# An antibody Fv against a Streptomyces response regulator

The target is a response regulator from an unclassified Streptomyces, or possibly one domain of it: MNTSPADSCSILIVDDMEENLIAFEAVLGPLHQHLVHARSGEQALKAMLRQEFAVVLLDVRMPGMDGFETAANIKRLDQTKDVPVILVTGTEPGADYTYRGYAIGAADFITKPIDPWVLRTKVNVFLDLYRKNRQLATRGQPSDADRLAEITEQLAQIELLLRNKPEAETAHLADRIAEVERAVGTLLPGRTGHYSA

The starting Fv: VH: EVQLVESGGGLVKPGGSLKLSCAASGFTFSEYWMSWVRQTPEKRLEWVAMINEDGSQKYYPDSVKGRFTISRDNAKNTLYLQMSSLRSEDTAMYYCARVFVLKSFDYWGQGTLVTVSA VL: DIQMTQSPASQSASLGESVTITCLASQTIDEDLAWYQQKPGKSPQLLIYAADILLDGVPSRFSGSGSGTKFSFKISSLQAEDFVSYYCQQHEDYPLTFGGGTKLEIK

Computed backbone of the complex, before any changes:
């Protein structure tokens, strides 16, 4: 009997301060996912070697191995490199932090103090992606057209969420998502009005 | 291919000083923590020093703390170990090692021998 | 300081047999243990980290297990090249410490 609590995913929250971990737990609790805490980059890597996570929330400022070093190490290991990382930053650093985070391979950023709606929205995107990847692995492979259609639908949902709460940074990201949507759409069979991919 | 090549070992009298070098190639040196590990004549392995990517954090066991200094020059892809106040128990093969993850060491050089003898 | 007690110090075995080497930590190190192989005249080579994770390219006849204070390293179906020395290393806390080593000799 396959009763699934099943779409429950694990989320790793990495912050050296217990107060911040408690705050994340309060914000993410309504998602009813399994929340795992780590108080250091080393603890985070150990946890990721032992179980799968749908997403990692990773504080940048930590003593010893900071969030950038931790993210770099995650991306070096075959077992963990594909897990999306959201970097959590304090006060607004300059553009250098944003560039550095994306160069290391972070999937996204969020700034303290945490807006609960923004955090849940970002996390839900990665939970949905994780679940769909698991469904694809367990049901065999859908056609390439089916995969592209699913990706296009998720990109459209992300774009809509970003435009509903526009800031200068999120509007730029929504534009980038729309560009990816158009590129992916040109790969679907039977499409007219072609654009180069 | 990752390569680590140590140099600077030799014979030195107790109380003397010696500086070891390790030339790194085949990887982006500035992205990795680096370490020195020594092997005594009795074949025991002893961790000696560790340094993070930019050299802002350095770690030592009590047996060498205050006598040994690890450093790096990322422009030259070179790791260093400055040893002073050497003792006979510092006699060992000194290996340069790359820190992989979780303070394990995935690549080691072939070592340079330090002999401390009257 | 975390002391690692590795046993046995030496062991004889025949080709095709299995052997187990043990490391005991003086306090819990969770799963933070690495295993190294050292051939004569060469530097150590990392085989296993985090107690049971094999480095890429390491043959599956090598395995590790354990948590807390007791750890085991097993070689199944011994090959001629496996008769060398092995070391454990805890990577939980500074100072990083190694076991005393095990020399494996062919009967």
């Amino acid at each position: 009997m396959n009763t699934s609590p099943a779409d429950s995913c694990s989320i790793l929250i990495v912050d050296d301060m217990e107060e911040n971990l408690i705050a994340f737990e309060a914000v993410l609790g309504p998602l009813h996912q399994h929340l795992v805490h780590a108080r250091s980059g080393e603890q985070a890597l150990k946890a990721m070697l032992r179980q799968e996570f749908a997403v990692v929330l990773l504080d940048v400022r930590m003593p010893g191995m900071d969030g950038f070093e931790t993210a770099a190490n995650i991306k070096r290991l075959d077992q963990t490199k594909d897990v999306p990382v959201i970097l959590v930053t304090g006060t607004e650093p300059g553009a250098d932090y944003t560039y550095r985070g994306y160069a290391i391979g972070a999937a996204d950023f969020i700034t303290k103090p945490i807006d609960p709606w923004v955090l849940r929205t970002k996390v839900n995107v990665f939970l949905d992606l994780y679940r769909k990847n698991r469904q694809l692995a367990t049901r065999g492979q859908p056609s390439d057209a089916d995969r592209l259609a699913e990706i296009t639908e998720q990109l459209a949902q992300i774009e809509l969420l970003l435009r509903n709460k526009p800031e200068a940074e999120t509007a730029h990201l929504a534009d980038r998502i729309a560009e990816v949507e158009r590129a992916v759409g040109t790969l679907l069979p039977g499409r007219t009005g072609h654009y180069s991919a | 291919e990752v390569q680590l090549v140590e140099s600077g070992g030799g014979l030195v009298k107790p109380g003397g000083s010696l500086k070891l070098s390790c030339a790194a190639s085949g990887f982006t040196f500035s992205e990795y923590w680096m370490s020195w590990v020594r092997q005594t004549p009795e074949k025991r392995l002893e961790w000696v020093a560790m340094i993070n990517e930019d050299g802002s954090q350095k770690y030592y066991p009590d047996s060498v703390k205050g006598r040994f200094t690890i450093s790096r020059d990322n422009a030259k892809n070179t790791l260093y170990l400055q040893m002073s106040s050497l003792r006979s128990e510092d006699t060992a093969m000194y290996y340069c090692a790359r820190v992989f993850v979780l303070k394990s060491f995935d690549y080691w050089g072939q070592g340079t021998l330090v002999t401390v003898s009257a | 300081d975390i002391q690692m007690t590795q046993s046995p110090a030496s062991q004889s075995a025949s080709l095709g047999e299995s052997v187990t080497i043990t490391c005991l930590a003086s306090q819990t190190i969770d799963e933070d243990l690495a295993w190294y192989q050292q051939k004569p005249g060469k530097s150590p080579q990392l085989l296993i980290y985090a107690a049971d994770i094999l480095l890429d390219g390491v043959p599956s006849r090598f395995s590790g297990s354990g948590s807390g204070t007791k750890f085991s390293f097993k070689i199944s179906s011994l090959q001629a090249e496996d008769f060398v020395s092995y070391y454990c290393q805890q990577h939980e806390d500074y100072p990083l410490t190694f076991g005393g080593g095990t020399k494996l000799e062919i009967k």

The site combines the target's helical residues Glu42, Leu45, Lys46, Leu49, Arg50, Glu69, Asn73 and Arg76 with loop residues around Gly64 and Leu77. Antibody residues are marked HC (heavy chain) or LC (light chain) and numbered sequentially along each chain; unmarked residues belong to the target. All structures and outcomes here are computed, and none has been tested by experiment. Each mutant is built on, and compared with, the best design so far, called the working design.

## LC CDR1 beside Lys46 and Arg50

With serine in place of LC Asp30 and aspartate in place of LC Glu31, the complex is predicted to form less readily. LC Asp30 only grazes Lys46, while LC Glu31 lies against Arg50. The mutant has no reliable pose, so its contacts are unknown. Removing one acid and shortening another may weaken the attraction to this basic patch, but their effects cannot be separated. Neither change is kept.

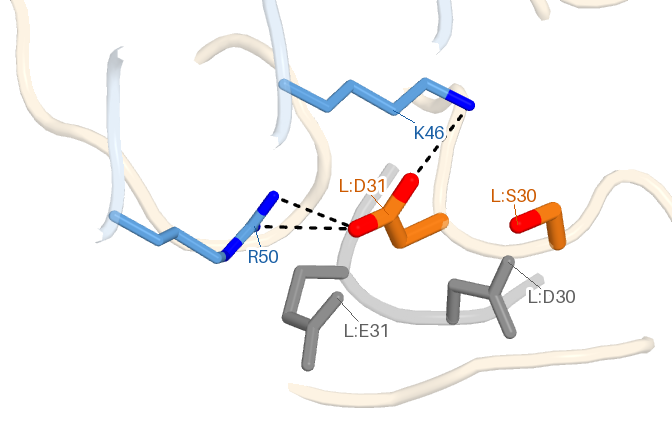
Serine in place of LC Asp30 and aspartate in place of LC Glu31 near Lys46 and Arg50, with old side chains gray, new ones orange and target residues blue. Only one of the repeated predictions is pictured each time, with dashes for its possible hydrogen bonds; the text goes by what most predictions agree on, which may be fewer bonds.

## HC CDR3 and its LC neighbor

The predicted consequence of tyrosine in place of HC Leu102 is greatly weakened binding. The leucine rests against Glu42 and Lys46, whose side chains offer nonpolar stretches below their charged tips. The mutant cannot be placed with confidence, perhaps because a long, rigid ring suits this spot less well. Leucine stays.

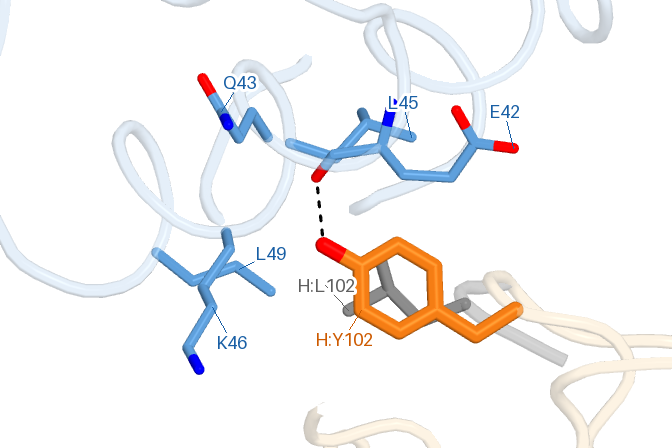
Tyrosine in place of HC Leu102, with Glu42, Gln43, Leu45, Lys46 and Leu49.

With tryptophan in place of HC Val101 and tyrosine in place of LC Asp32, the Fv is expected to bind far less tightly. The valine fits against Asn73 and Leu77, and the aspartate lies along Lys46 and forms a salt bridge with it. No dependable pose emerges for the mutant. Crowding by the indole, loss of the charge pair, or both could be responsible, and both changes are dropped.

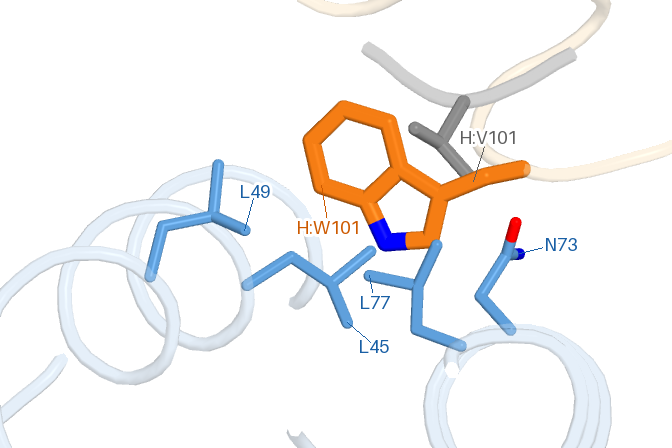
Tryptophan in place of HC Val101, with Leu45, Leu49, Asn73 and Leu77.

## The CDR2 loops and the HC CDR3 tip

Following the introduction of leucine in place of HC Gln57, the target is predicted to be bound better than by the working design. The glutamine touches Gly64 and hydrogen-bonds to its backbone; leucine keeps the touch without the bond. Glycine leaves its backbone open to close packing, but the contacts do not account for the gain. HC Leu57 joins the working design.

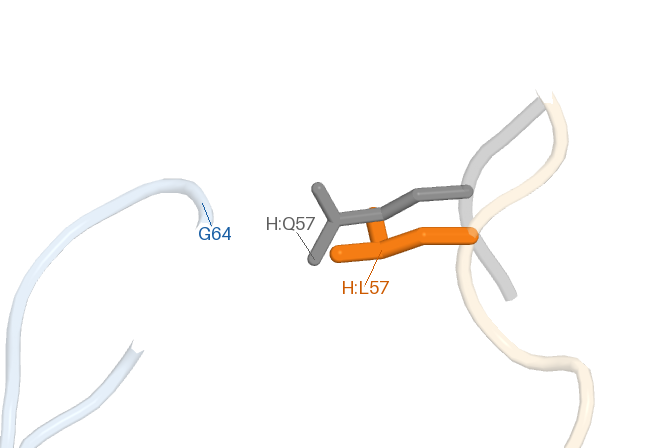
Leucine in place of HC Gln57, with Gly64.

Tyrosine in place of HC Leu102, tried on this new background, seems in the prediction to hurt binding severely. Here the leucine contacts Leu45 as well as Glu42 and Lys46, whereas the tyrosine mutant again lacks a trustworthy pose. The change at HC position 57 evidently does not make the ring acceptable, and HC Leu102 is retained.

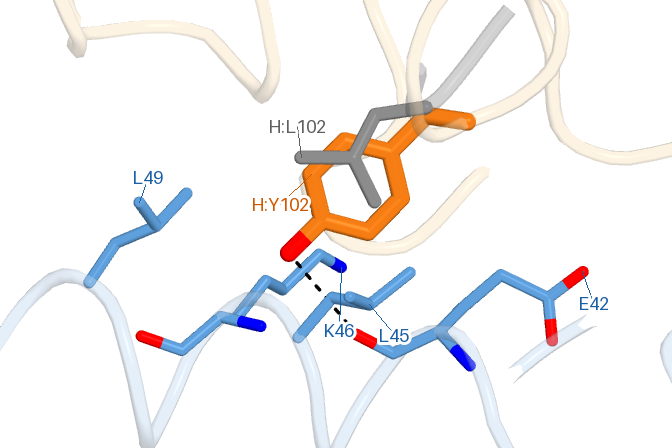
Tyrosine in place of HC Leu102, with Glu42, Leu45, Lys46 and Leu49.

Put glutamate in place of LC Asp52 and the Fv ends up a much weaker predicted binder. The aspartate forms a salt bridge with Arg50, which also hydrogen-bonds to the backbone of LC Ala50. The mutant has no well-defined pose. Since glutamate keeps the charge and adds only a methylene group, the likely inference is that this pairing depends on precise reach. The aspartate remains.

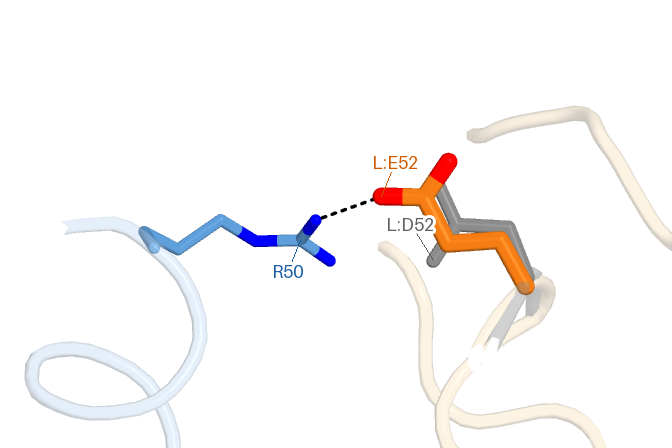
Glutamate in place of LC Asp52, with Arg50.

With arginine in place of HC Glu53, the complex is predicted to form more readily. The glutamate sits against Glu69, bringing like charges together. Arginine keeps the packing and forms a salt bridge, so the gain plausibly comes from turning repulsion into attraction. Elsewhere in this model, LC Glu31 picks up contact with Arg50 and HC Leu57 loses contact with Gly64. HC Arg53 is carried forward.

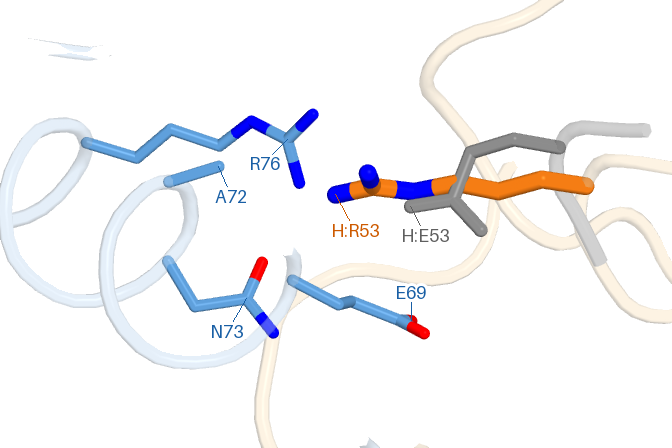
Arginine in place of HC Glu53, with Glu69, Ala72, Asn73 and Arg76.

## The LC face at Leu49 and Arg50

The computed consequence of phenylalanine in place of LC Ile53 is essentially preserved binding. Isoleucine meets the hydrophobic side chain of Leu49, and the larger ring does the same while also reaching Gln79. The extra contact brings no clear benefit, so the working design is unchanged.

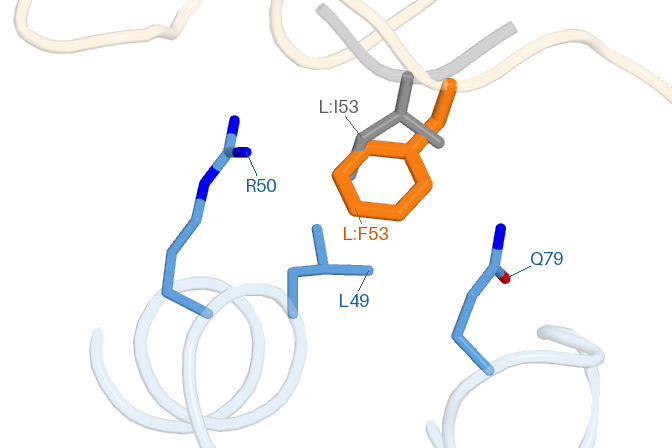
Phenylalanine in place of LC Ile53, with Leu49, Arg50 and Gln79.

With tyrosine in place of LC Glu31 together with phenylalanine in place of LC Ile53, the Fv is expected to bind more tightly. The phenylalanine again extends the Leu49 contact to Gln79. Tyrosine lies against Arg50, as the glutamate did, and an aromatic face can be a good partner for arginine's flat, charged end. Because phenylalanine alone is neutral on the same background, the gain points to the tyrosine, either by itself or in cooperation with the phenylalanine. Both changes enter the working design.

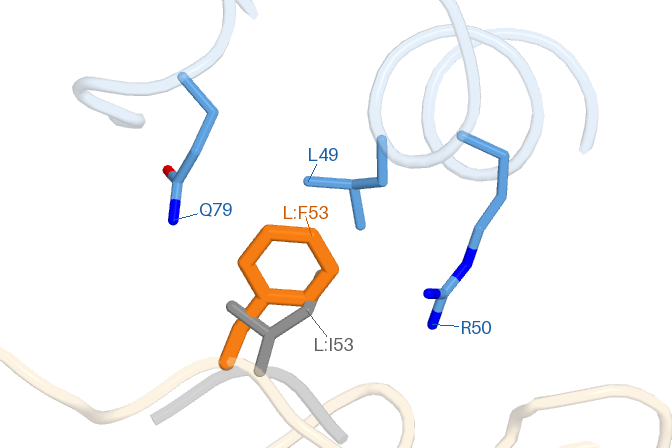
Phenylalanine in place of LC Ile53, with Leu49, Arg50 and Gln79.

## HC CDR3 between Lys46 and Leu77

Following the placement of tyrosine in place of HC Leu102 in this design, the target is predicted to be bound worse than by the working design. This time a pose is available. The tyrosine keeps leucine's contact with Lys46, adds Leu45, Leu49 and Leu77, and hydrogen-bonds to the Leu45 backbone. However, it gives up Glu42, and HC Val101 loses its contact with Leu77. The ring may therefore gain its contacts at the expense of the loop's existing fit. It is not adopted.

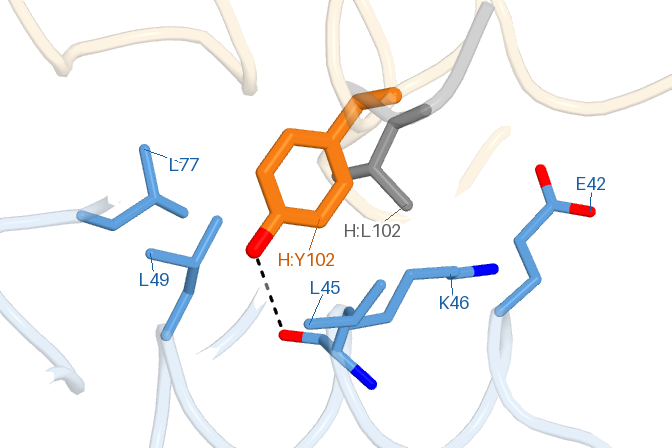
Tyrosine in place of HC Leu102, with Glu42, Leu45, Lys46, Leu49 and Leu77.

Proline in place of HC Phe100 appears, in the model, to hurt binding. Phenylalanine makes a hydrophobic contact with Leu77, whereas proline only brushes Arg76. Loss of that packing is a likely cause, and proline may also constrain the loop backbone. The phenylalanine is kept.

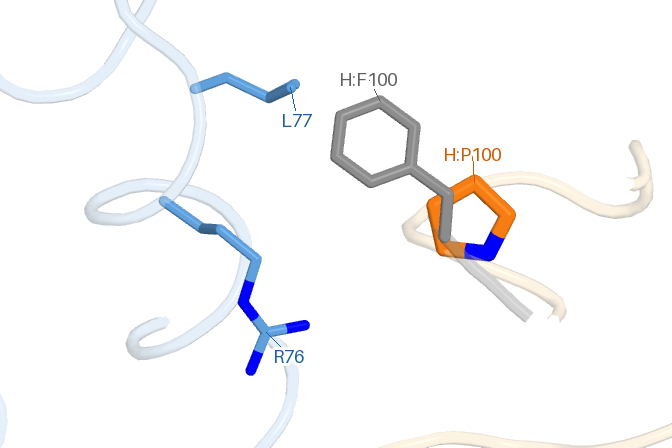
Proline in place of HC Phe100, with Arg76 and Leu77.

## The margins near Gly64 and Glu42

Put asparagine in place of HC Leu57 and the Fv is predicted to bind much like the working design. Leucine touches Gly64 in the current model, while asparagine makes no persistent contact with the target. That touch thus seems dispensable here, which cautions against attributing leucine's earlier advantage over glutamine to hydrophobic packing. With nothing gained, leucine stays.

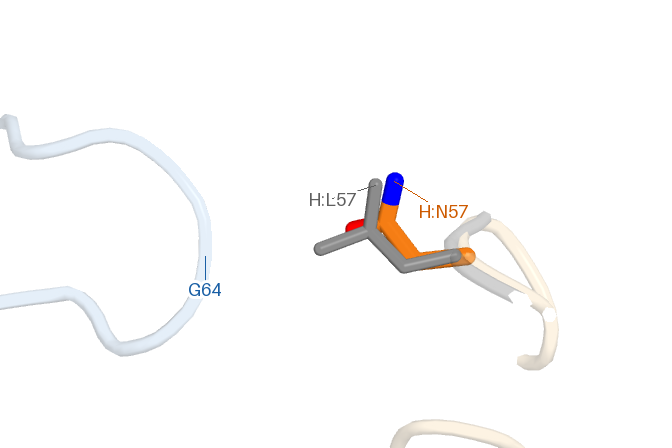
Asparagine in place of HC Leu57, with Gly64.

With asparagine in place of LC His91, the complex is predicted to form about as readily. The histidine has only a glancing contact with Glu42, and the smaller asparagine has no lasting contact at all. This position probably contributes little directly, and the histidine is left as it is.

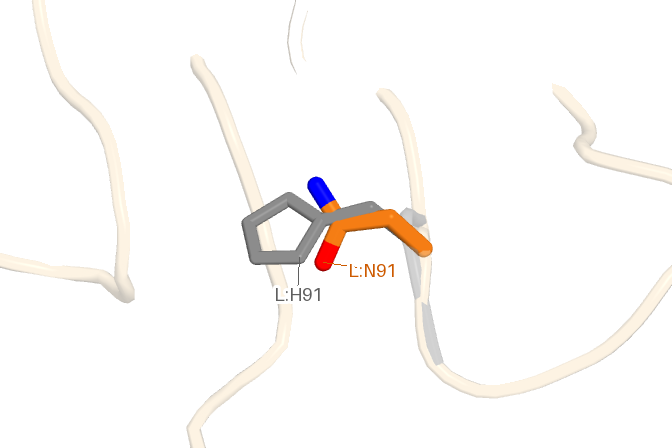
Asparagine in place of LC His91, with no target residue near enough to draw.

## The HC side of the interface

The modelled consequence of glutamate in place of HC Phe100 combined with tyrosine in place of HC Leu102 is weakened binding. Glutamate, a poor match for a leucine surface, loses phenylalanine's contact with Leu77 and finds no steady replacement. The tyrosine leaves Glu42 and lies against Leu45, Lys46, Leu49 and Leu77. The Fv also shifts on the target, and LC Phe53 parts from Gln79. Tyrosine is already unfavorable alone, so the cost of the glutamate is uncertain. Neither change is retained.

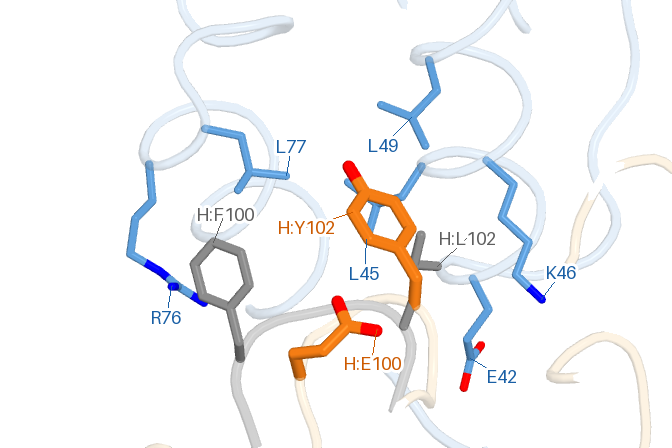
Glutamate in place of HC Phe100 and tyrosine in place of HC Leu102, with Glu42, Leu45, Lys46, Leu49, Arg76 and Leu77.

With asparagine in place of HC Leu57 and tyrosine in place of HC Leu102, the Fv is expected to bind less tightly. Asparagine barely reaches Gly64, where leucine packs. Tyrosine again trades Glu42 for a wider footprint across Leu45, Lys46, Leu49 and Leu77, including the hydrogen bond to the Leu45 backbone, and the pose moves. As asparagine alone is neutral and tyrosine alone is unfavorable, the tyrosine is the probable cause. Both leucines remain.

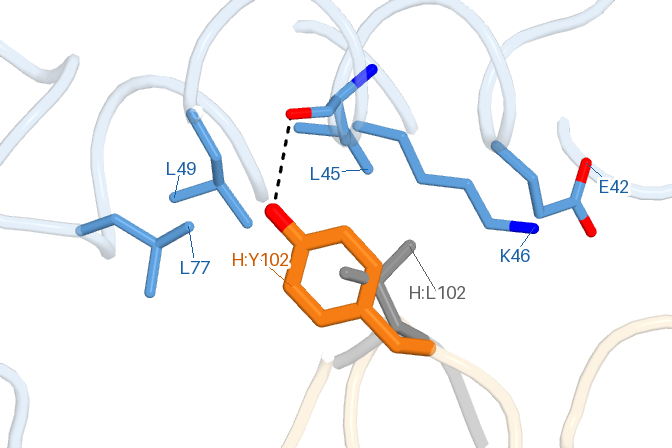
Tyrosine in place of HC Leu102, with Glu42, Leu45, Lys46, Leu49 and Leu77.

## The whole interface

The best design overall carries HC Arg53, HC Leu57, LC Tyr31 and LC Phe53. It is predicted to bind far better than the starting Fv, although confidence in the modelled interface is only moderate.

Its sequence: VH: EVQLVESGGGLVKPGGSLKLSCAASGFTFSEYWMSWVRQTPEKRLEWVAMINRDGSLKYYPDSVKGRFTISRDNAKNTLYLQMSSLRSEDTAMYYCARVFVLKSFDYWGQGTLVTVSA VL: DIQMTQSPASQSASLGESVTITCLASQTIDYDLAWYQQKPGKSPQLLIYAADFLLDGVPSRFSGSGSGTKFSFKISSLQAEDFVSYYCQQHEDYPLTFGGGTKLEIK

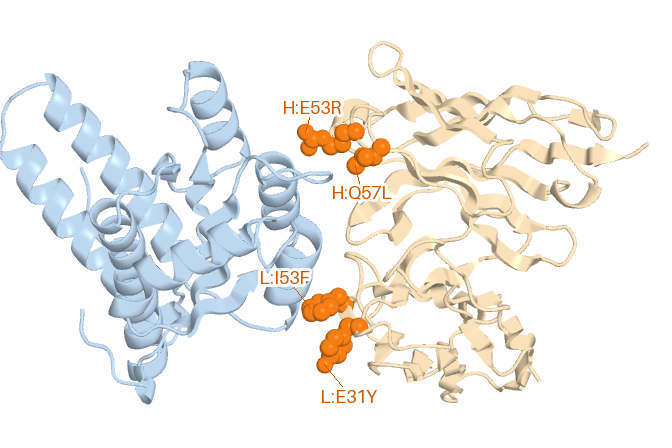
The whole final complex, with the target pale blue, the Fv pale orange and the side chains that differ from the start shown as orange spheres.

The predictions favor matching the target's charges locally. LC Asp32 and LC Glu92 pair with Lys46, and LC Asp52 with Arg50, while HC Lys103 and HC Arg53 answer Glu42 and Glu69. HC Trp33 also hydrogen-bonds to Glu69, and HC Tyr32 rests on Arg76, though neither is varied here. Along Arg50, tyrosine at LC position 31 is favored, at least alongside LC Phe53.

The nonpolar part of the site appears to want hydrophobic side chains of the right size: HC Phe100 and HC Val101 against Leu77, HC Leu102 against Glu42 and Lys46, and isoleucine or phenylalanine at LC position 53 against Leu49. HC position 57 and LC position 91 look more permissive, each accepting asparagine.

The predictions argue against an acid facing Glu69, a longer acid at LC position 52, proline at HC position 100, and tyrosine at HC position 102, even where it touches more of the target. Bulky aromatics at HC position 101 and LC position 32 are disfavored as a pair, as is trimming the acids at LC positions 30 and 31 together.